The target is an OmpR/PhoB-type domain-containing protein from Phytohabitans.

Target sequence: MLRWLDREVELTRLEHDFLHRLLDAPGQVLTYERLHLEVWGNQHLGRGSDIHSVVRRVRRKLAEVQAAATIHAVRGVGFRLTAA

Starting minibinder sequence: SEEEIRELERQIDETQDEIVALDRAIFGLEIAEIPPSPPTRAVIRAKTAAADELDREKRRLERELRAAQ

Predicted complex (target, then binder):
Amino acid sequence: MLRWLDREVELTRLEHDFLHRLLDAPGQVLTYERLHLEVWGNQHLGRGSDIHSVVRRVRRKLAEVQAAATIHAVRGVGFRLTAA
Amino acid sequence: SEEEIRELERQIDETQDEIVALDRAIFGLEIAEIPPSPPTRAVIRAKTAAADELDREKRRLERELRAAQ
Repeated sequence: MLRWLDREVELTRLEHDFLHRLLDAPGQVLTYERLHLEVWGNQHLGRGSDIHSVVRRVRRKLAEVQAAATIHAVRGVGFRLTAA
Repeated sequence: SEEEIRELERQIDETQDEIVALDRAIFGLEIAEIPPSPPTRAVIRAKTAAADELDREKRRLERELRAAQ
């Protein structure tokens, strides 16, 4: 469950783990490789686990709870999160 | 029936392929121009909404598949 102020939304395991890696390193760019290793591990999780799809779903859920946080794509590197 | 299950699985796969294509296109637009111009941001918003709608459709199909099993 993602909770921000008085709003809530459910997260899948991947969504939760992805978001928490970014939250644990605010402003830091986490590489695609690091995110794959730490969130997906060495397992092939099938369709629906594409990192770009996870990012879109997490962004949508952050917006649903009106969280003041933005996930940025960093060309050729990975992703980072900033709090507004 | 097995036929219904196979058709639902095919539809789920097709929907998932469309979602991934949209999400990769969104990513490509986000990094092609930093920051994206207002017209590019509008395209990103439209594709994001389309992918979100397909996700909802995929979840509906997945529920239907579970019910058929």

Every structure and binding outcome here comes from computation, and none has been measured.

## Mutant 1

What does I19L/D55G do to the starting binder, our first working design?

Prediction: The mutant comes out far behind, with no reliable placement on the target. Binder Asp55, on helix 2, normally forms a salt bridge with target Arg56, while Ile19, on helix 1, only grazes target Ser53 and Arg56. Glycine removes the charge and tends to loosen a helix, so it is the likelier cause, although the changes are not tested apart. Neither is kept.

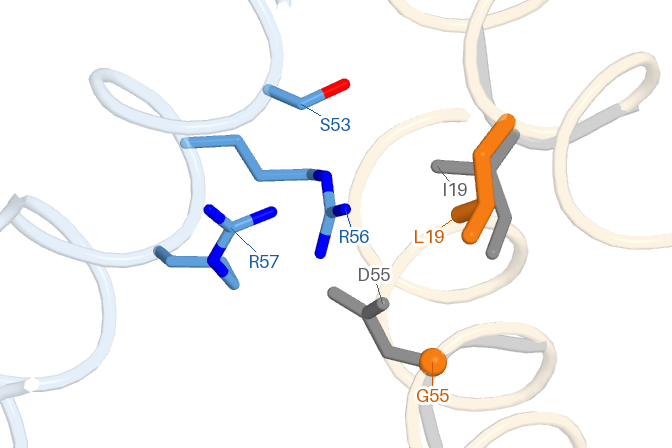
I19L/D55G laid onto the earlier pose near target Ser53, Arg56 and Arg57, with old side chains gray, new ones orange and target residues blue. Only one of the repeated predictions is pictured each time, with dashes for its possible hydrogen bonds; the text goes by what most predictions agree on, which may be fewer bonds.

## Mutant 2

How does the binder fare with D13L/D23Q?

Prediction: This pair is predicted to be very harmful. In the working design, Asp23 on helix 1 lies against target His52, Ser53 and Arg56, with a hydrogen bond to the serine and a salt bridge to the arginine. Binder Asp13 only brushes target Arg47. Glutamine can hydrogen bond but has no charge, which may explain why no dependable complex emerges.

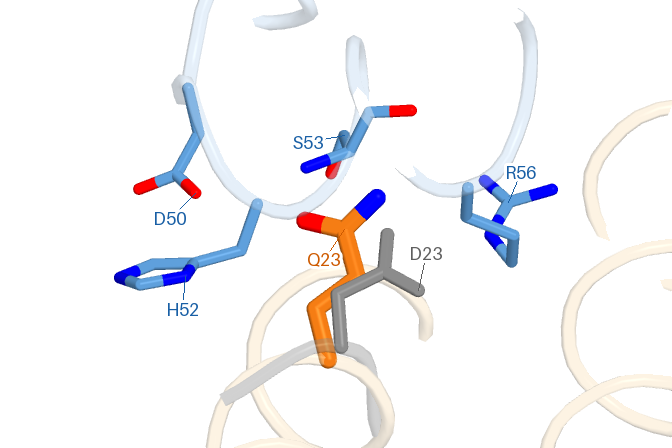
D23Q laid onto the earlier pose, with target Asp50, His52, Ser53 and Arg56.

## Mutant 3

What follows from Q16D/D23P, both on helix 1?

Prediction: The design falls far behind, and its position on the target becomes uncertain. Binder Gln16 ordinarily rests against target Arg47. An aspartate could in principle suit that arginine, but proline at 23 removes the acid that pairs with target Arg56 and probably distorts the helix as well.

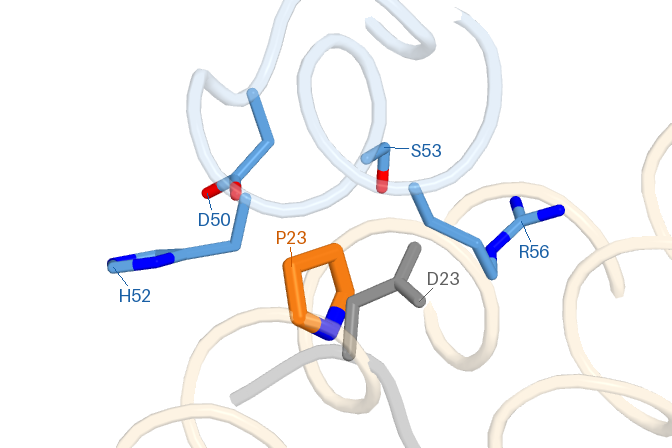
D23P on the earlier pose, beside target His52, Ser53 and Arg56.

## Mutant 4

What is the effect of R24L/E30M?

Prediction: The changes are expected to do great harm. Each removes a salt bridge from helix 1: binder Arg24 pairs with target Asp50 and also touches His52, while binder Glu30 pairs with target Arg59. Nonpolar side chains cannot replace those charge pairs, a plausible reason that the mutant finds no convincing binding mode.

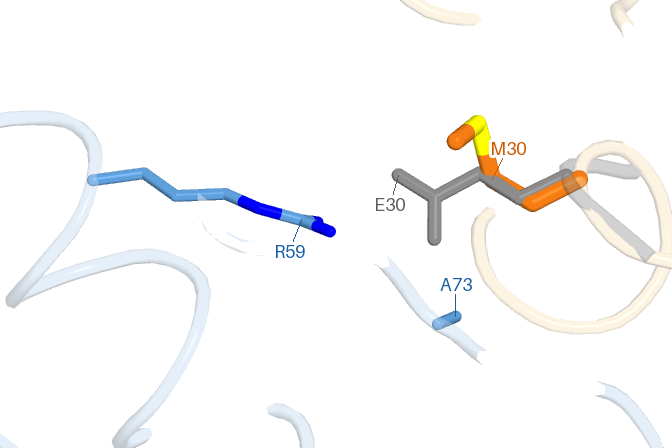
E30M overlaid on the earlier pose, near target Arg59 and Ala73.

## Mutant 5

Where does E30N/K58Q leave the design?

Prediction: It ends up far behind, without a well-defined complex. Binder Lys58 has only a glancing contact with target Gly48, so suspicion falls on position 30. Asparagine is still polar, but it is neutral and shorter than glutamate, and cannot keep the salt bridge to target Arg59.

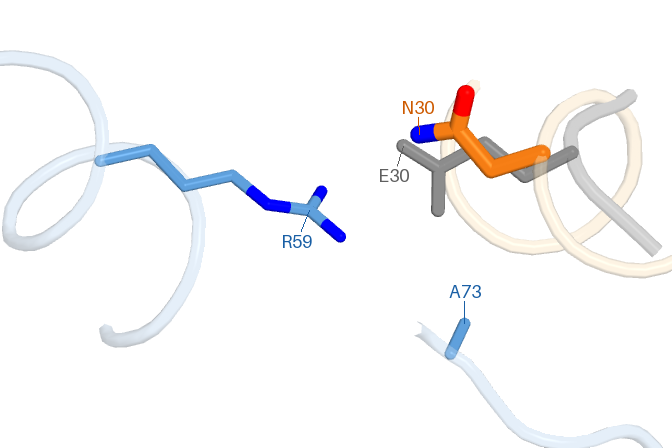
E30N on the earlier pose, with target Arg59 and Ala73.

## Mutant 6

How does I19W/D52E compare with the working design?

Prediction: It comes out far behind and cannot be placed with confidence. Binder Asp52, on helix 2, forms a salt bridge with target Arg56 and touches Arg60. Glutamate keeps that charge at greater length. Tryptophan adds much more bulk, where binder Ile19 just reaches target Ser53 and Arg56, so crowding is a possible cause.

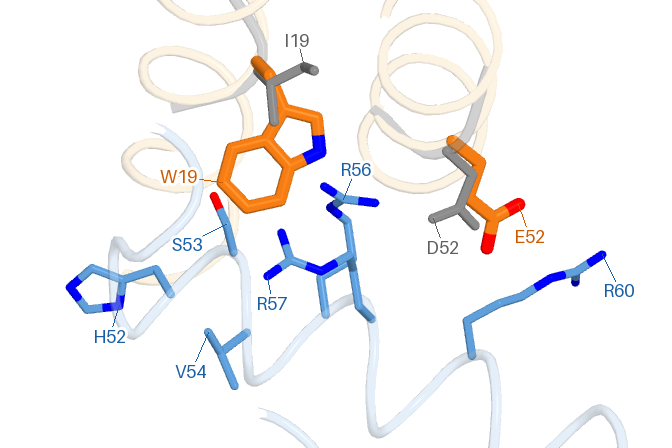
I19W/D52E laid onto the earlier pose, near target Ser53, Arg56, Arg57 and Arg60.

## Mutant 7

What happens with D23L/A51W?

Prediction: The pair is predicted to be severely harmful, leaving no trustworthy pose. Binder Asp23 and Ala51 meet target Arg56 from different helices. Leucine takes away one of that arginine's charge partners, and tryptophan may not fit the space that alanine occupies. Either could be responsible.

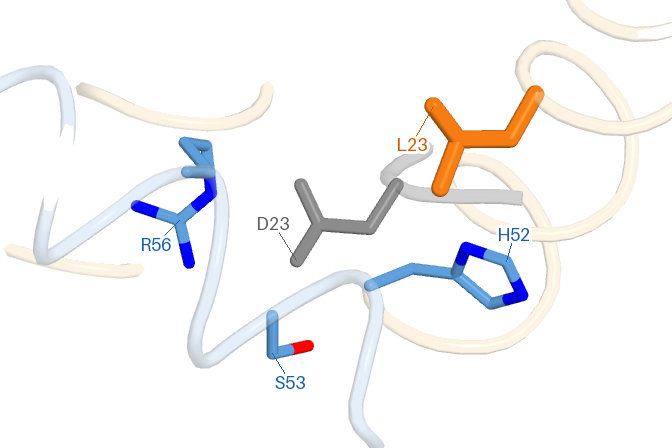
D23L on the earlier pose, facing target His52, Ser53 and Arg56.

## Mutant 8

What comes of F27Y/I31Q, toward the end of helix 1?

Prediction: These changes are predicted to be harmless but bring no clear gain, so the working design stays as it is. Binder Phe27 lies against target Tyr32, His52, Ala73 and Phe79, whereas tyrosine keeps only His52. Gln31 retains the contact with target Arg75 and adds a hydrogen bond to it involving the backbone. Binder Asp52 also gains a salt bridge with target Arg60. The new polar contacts may offset the lost packing.

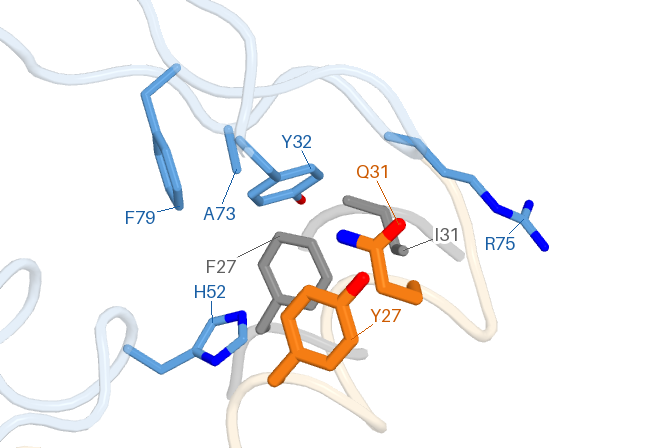
F27Y/I31Q with target Tyr32, His52, Ala73, Arg75 and Phe79.

## Mutant 9

How does the design respond to E9N/I31T?

Prediction: It comes out far ahead, and this mutant becomes the working design. Binder Glu9 has no lasting target contact, but Asn9 hydrogen bonds to Arg47 in a target loop. Thr31 keeps the contact that isoleucine makes with target Arg75 and adds one with Ala73. Threonine is branched like isoleucine but smaller and more polar, which may suit this meeting of strand and loop. Both ends of the helix 1 interface gain contacts, so neither change can take sole credit.

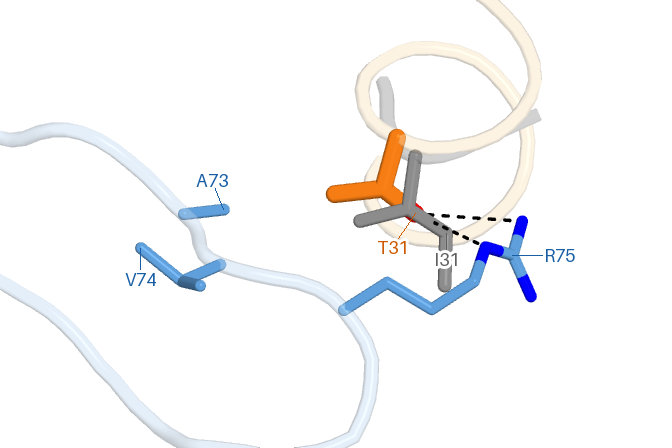
I31T beside target Ala73, Val74 and Arg75.

## Mutant 10

What does D23N/F27H do to this working design?

Prediction: The mutant drops far behind, with no credible docked arrangement. Asparagine nearly matches the shape of binder Asp23 but cannot form its salt bridge with target Arg56. Histidine puts a more polar ring at the partly nonpolar patch around target Ala73 and Phe79. Lost charge and poorer packing may both contribute.

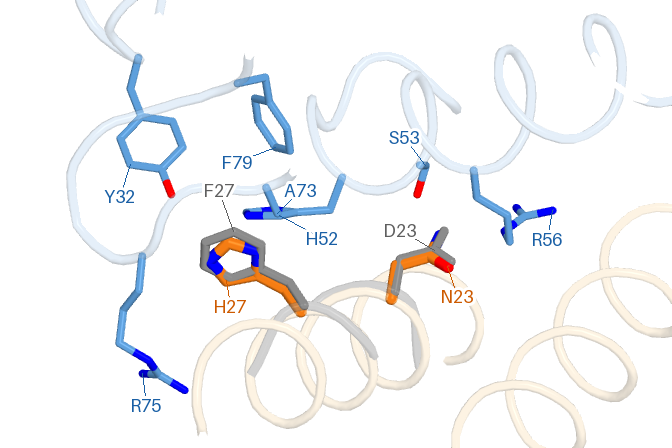
D23N/F27H on the earlier pose, with target residues including His52, Ser53, Arg56, Ala73 and Phe79.

## Mutant 11

What is the result of I34P/D52E?

Prediction: The pair is predicted to be helpful, and both changes carry forward. Binder position 34 lies in a loop and makes no persistent target contact before or after. At 52, the aspartate's salt bridge with target Arg56 gives way to glutamate packing against target Arg60. These contacts do not readily explain the gain, though proline may stiffen the loop. D52E also appears in mutant 6, which now suggests that Trp19 is the problem there, although the backgrounds differ.

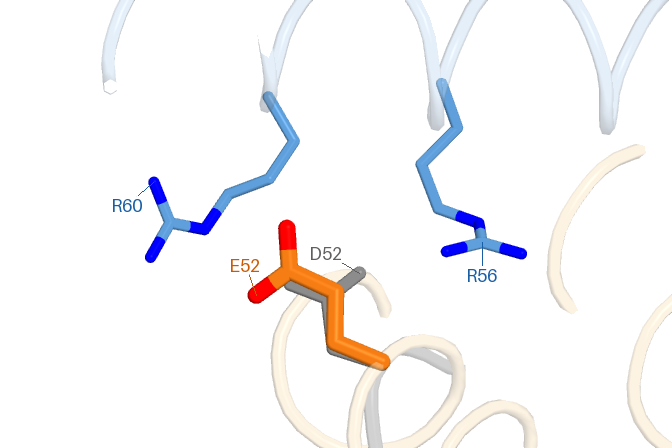
D52E with target Arg56 and Arg60.

## Mutant 12

How do the binder changes F27I/R59A turn out?

Prediction: The mutant comes out ahead and takes over as the working design. Ile27 keeps the contacts with target His52 and Ala73 but loses the one with Phe79, so an aromatic ring appears dispensable. The binder's own Arg59, on helix 2, has no stable target contact, and neither does the alanine replacing it. The contacts leave the improvement unexplained; a better fit at 27 or alanine's preference for helices might contribute.

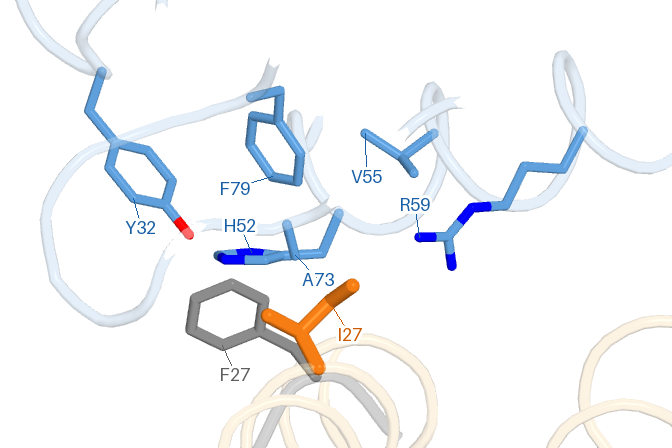
F27I among target Tyr32, His52, Val55, Arg59, Ala73 and Phe79.

## Mutant 13

What happens when D23E/E30D exchanges the two acids?

Prediction: The exchange is predicted to be very harmful, and the binder has no reliable pose. Both charges survive, but the side chain facing target Ser53 and Arg56 grows by one carbon, while the one reaching for target Arg59 shrinks by one. Reach and geometry therefore seem to matter at one or both sites, in addition to charge.

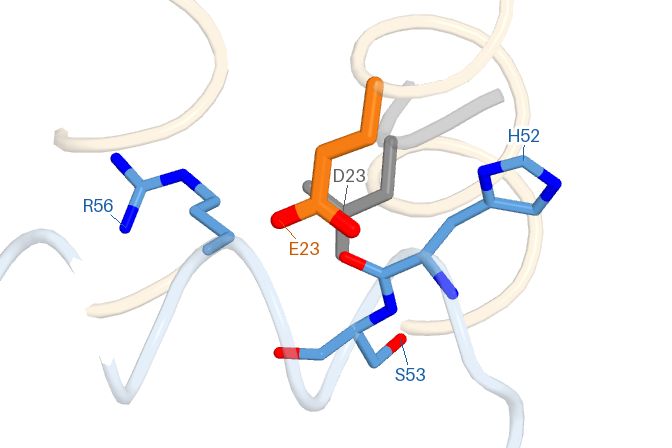
D23E beside target His52, Ser53 and Arg56.

## Mutant 14

How does V20Y/T48D fare?

Prediction: It comes out behind and is not kept. Binder Val20 rests against target Asp50, while tyrosine spreads across target Arg47, Ser49 and Asp50 and hydrogen bonds to the last. Binder Asp48 touches target Arg56 as threonine does, and Glu52 gains a salt bridge to that arginine.

However, the salt bridges from binder Asp13 to target Arg47 and from binder Arg24 to target Asp50 disappear, as does the hydrogen bond from binder Gln16 to the backbone of target Gly48. The large ring may be making its contacts at its neighbors' expense.

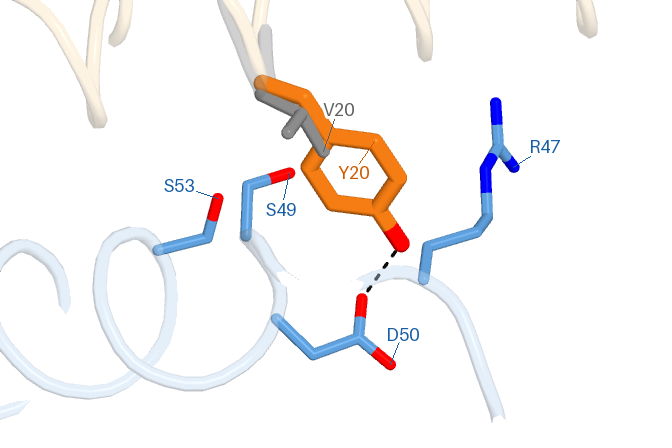
V20Y with target Arg47, Ser49, Asp50 and Ser53.

## Mutant 15

What follows from E52D/K58Y on helix 2?

Prediction: The mutant lands far behind, and the binder shifts on the target. Asp52 forms salt bridges with target Arg57 and Arg60, where glutamate simply lies against Arg60. Tyr58 only skims target Arg47, much as lysine skims Arg47 and Gly48. Binder Asp23 gains a salt bridge with target Arg57, and binder Ile26 meets target Arg56.

In exchange, binder Asp23 and Arg24 lose target His52, Ile27 loses target Ala73, and Asp55 approaches the like charge of target Glu15. The new salt bridges apparently cannot compensate. Earlier working designs carry Asp52, so the cause may be Tyr58 or the combination.

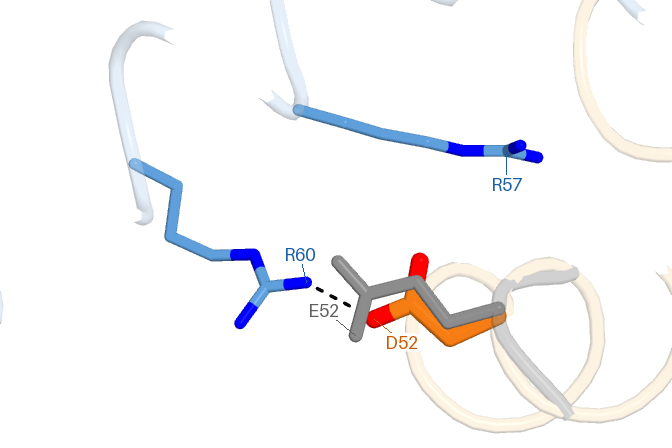
E52D near target Arg57 and Arg60, with the old binder laid onto the new pose.

## Mutant 16

What is the effect of D13W/D23F?

Prediction: Great harm is predicted, with no convincing complex. In the current working design, Asp13 forms a salt bridge with target Arg47, and Asp23 forms one with target Arg56. The aromatic replacements remove both charges and the hydrogen bond to target Ser53, and their bulk probably fits this polar surface poorly.

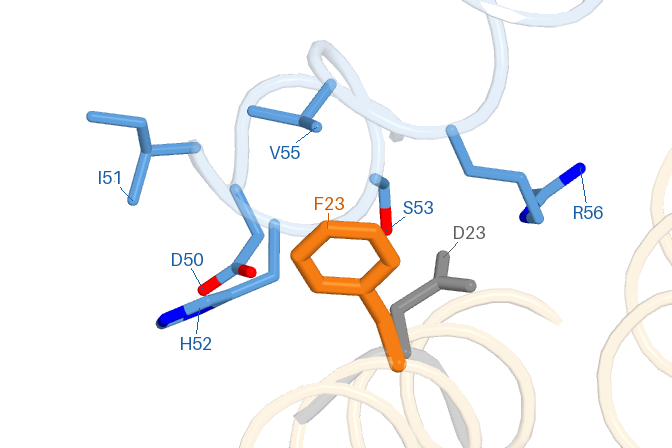
D23F on the earlier pose, near target Asp50, His52, Ser53 and Arg56.

## Mutant 17

Where does I27Q/K58R leave the binder?

Prediction: It finishes far behind, its placement unresolved. K58R preserves the charge at a position that hardly reaches target Arg47 and Gly48. I27Q puts a polar amide where isoleucine sits against target His52 and Ala73, so lost nonpolar packing is the more plausible explanation.

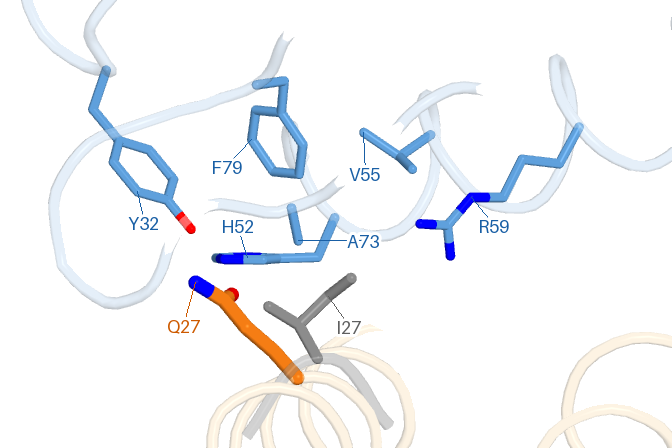
I27Q overlaid on the earlier pose, near target Tyr32, His52, Ala73 and Phe79.

## Mutant 18

How does D13E/E30R compare with the working design?

Prediction: This pair is predicted to be strongly harmful and yields no dependable pose. Glu13 keeps the charge that pairs with target Arg47, though with a different reach. Arg30 reverses the charge facing target Arg59, probably turning an attraction into a repulsion.

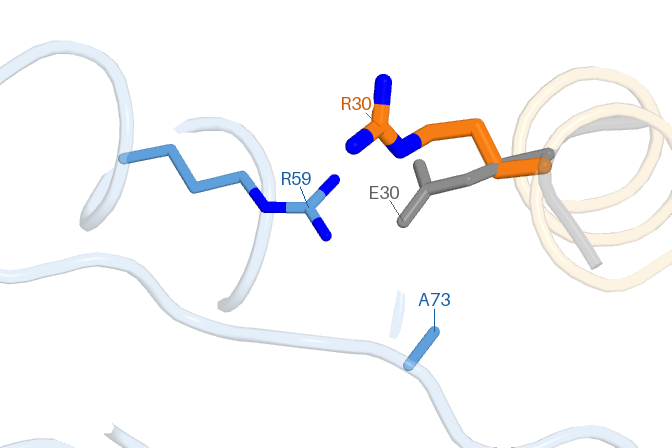
E30R on the earlier pose, with target Arg59 and Ala73.

## What the target wants

The best design overall is mutant 12, which carries E9N/F27I/I31T/I34P/D52E/R59A. It comes out far ahead of the starting binder in the prediction, with a confidently modelled interface.

Final sequence: SEEEIRELNRQIDETQDEIVALDRAIIGLETAEPPPSPPTRAVIRAKTAAAEELDREKARLERELRAAQ

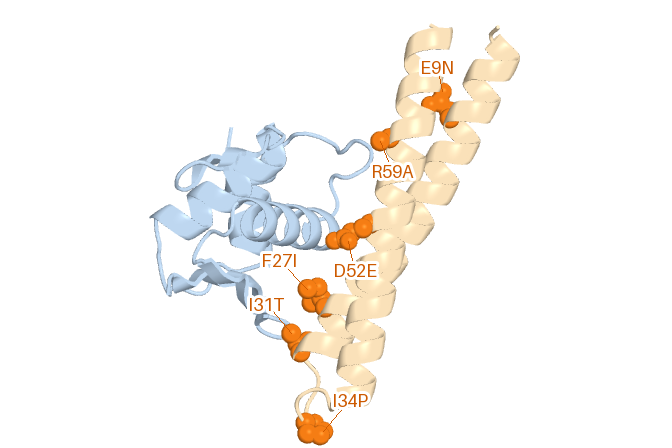
The whole final complex, with the target pale blue, the binder pale orange and side chains that differ from the start as orange spheres.

The predictions favor acids placed precisely against the target's arginines. Binder Asp23 is central, meeting target His52, Ser53 and Arg56. Binder Asp55 also pairs with target Arg56, Glu30 with target Arg59, and Asp13 with target Arg47. Every mutant that alters one of these acids falls far behind, although changes always come in pairs, so each residue's importance is an inference.

At the target loop from Arg47 to Asp50, the favored binder offers polar Asn9 and Gln16, nonpolar Ile12 and Val20, and Arg24 as a partner for target Asp50. Near target His52 and Ala73, the predictions favor a hydrophobic side chain at binder position 27, with the small Thr31 alongside reaching target Arg75. On helix 2, compact Thr48 and Ala51 lie against target Arg56, and Glu52 against target Arg60.

The predictions argue against neutralizing or resizing the acids at binder positions 23 and 30, reversing the charge at 30, or placing glutamine or histidine at 27. They also suggest caution with proline or glycine inside the helices, and with large aromatics at 19, 20, 51 or 58. New contacts alone are a poor guide, since mutants that gain some while disturbing the established network can still come out behind.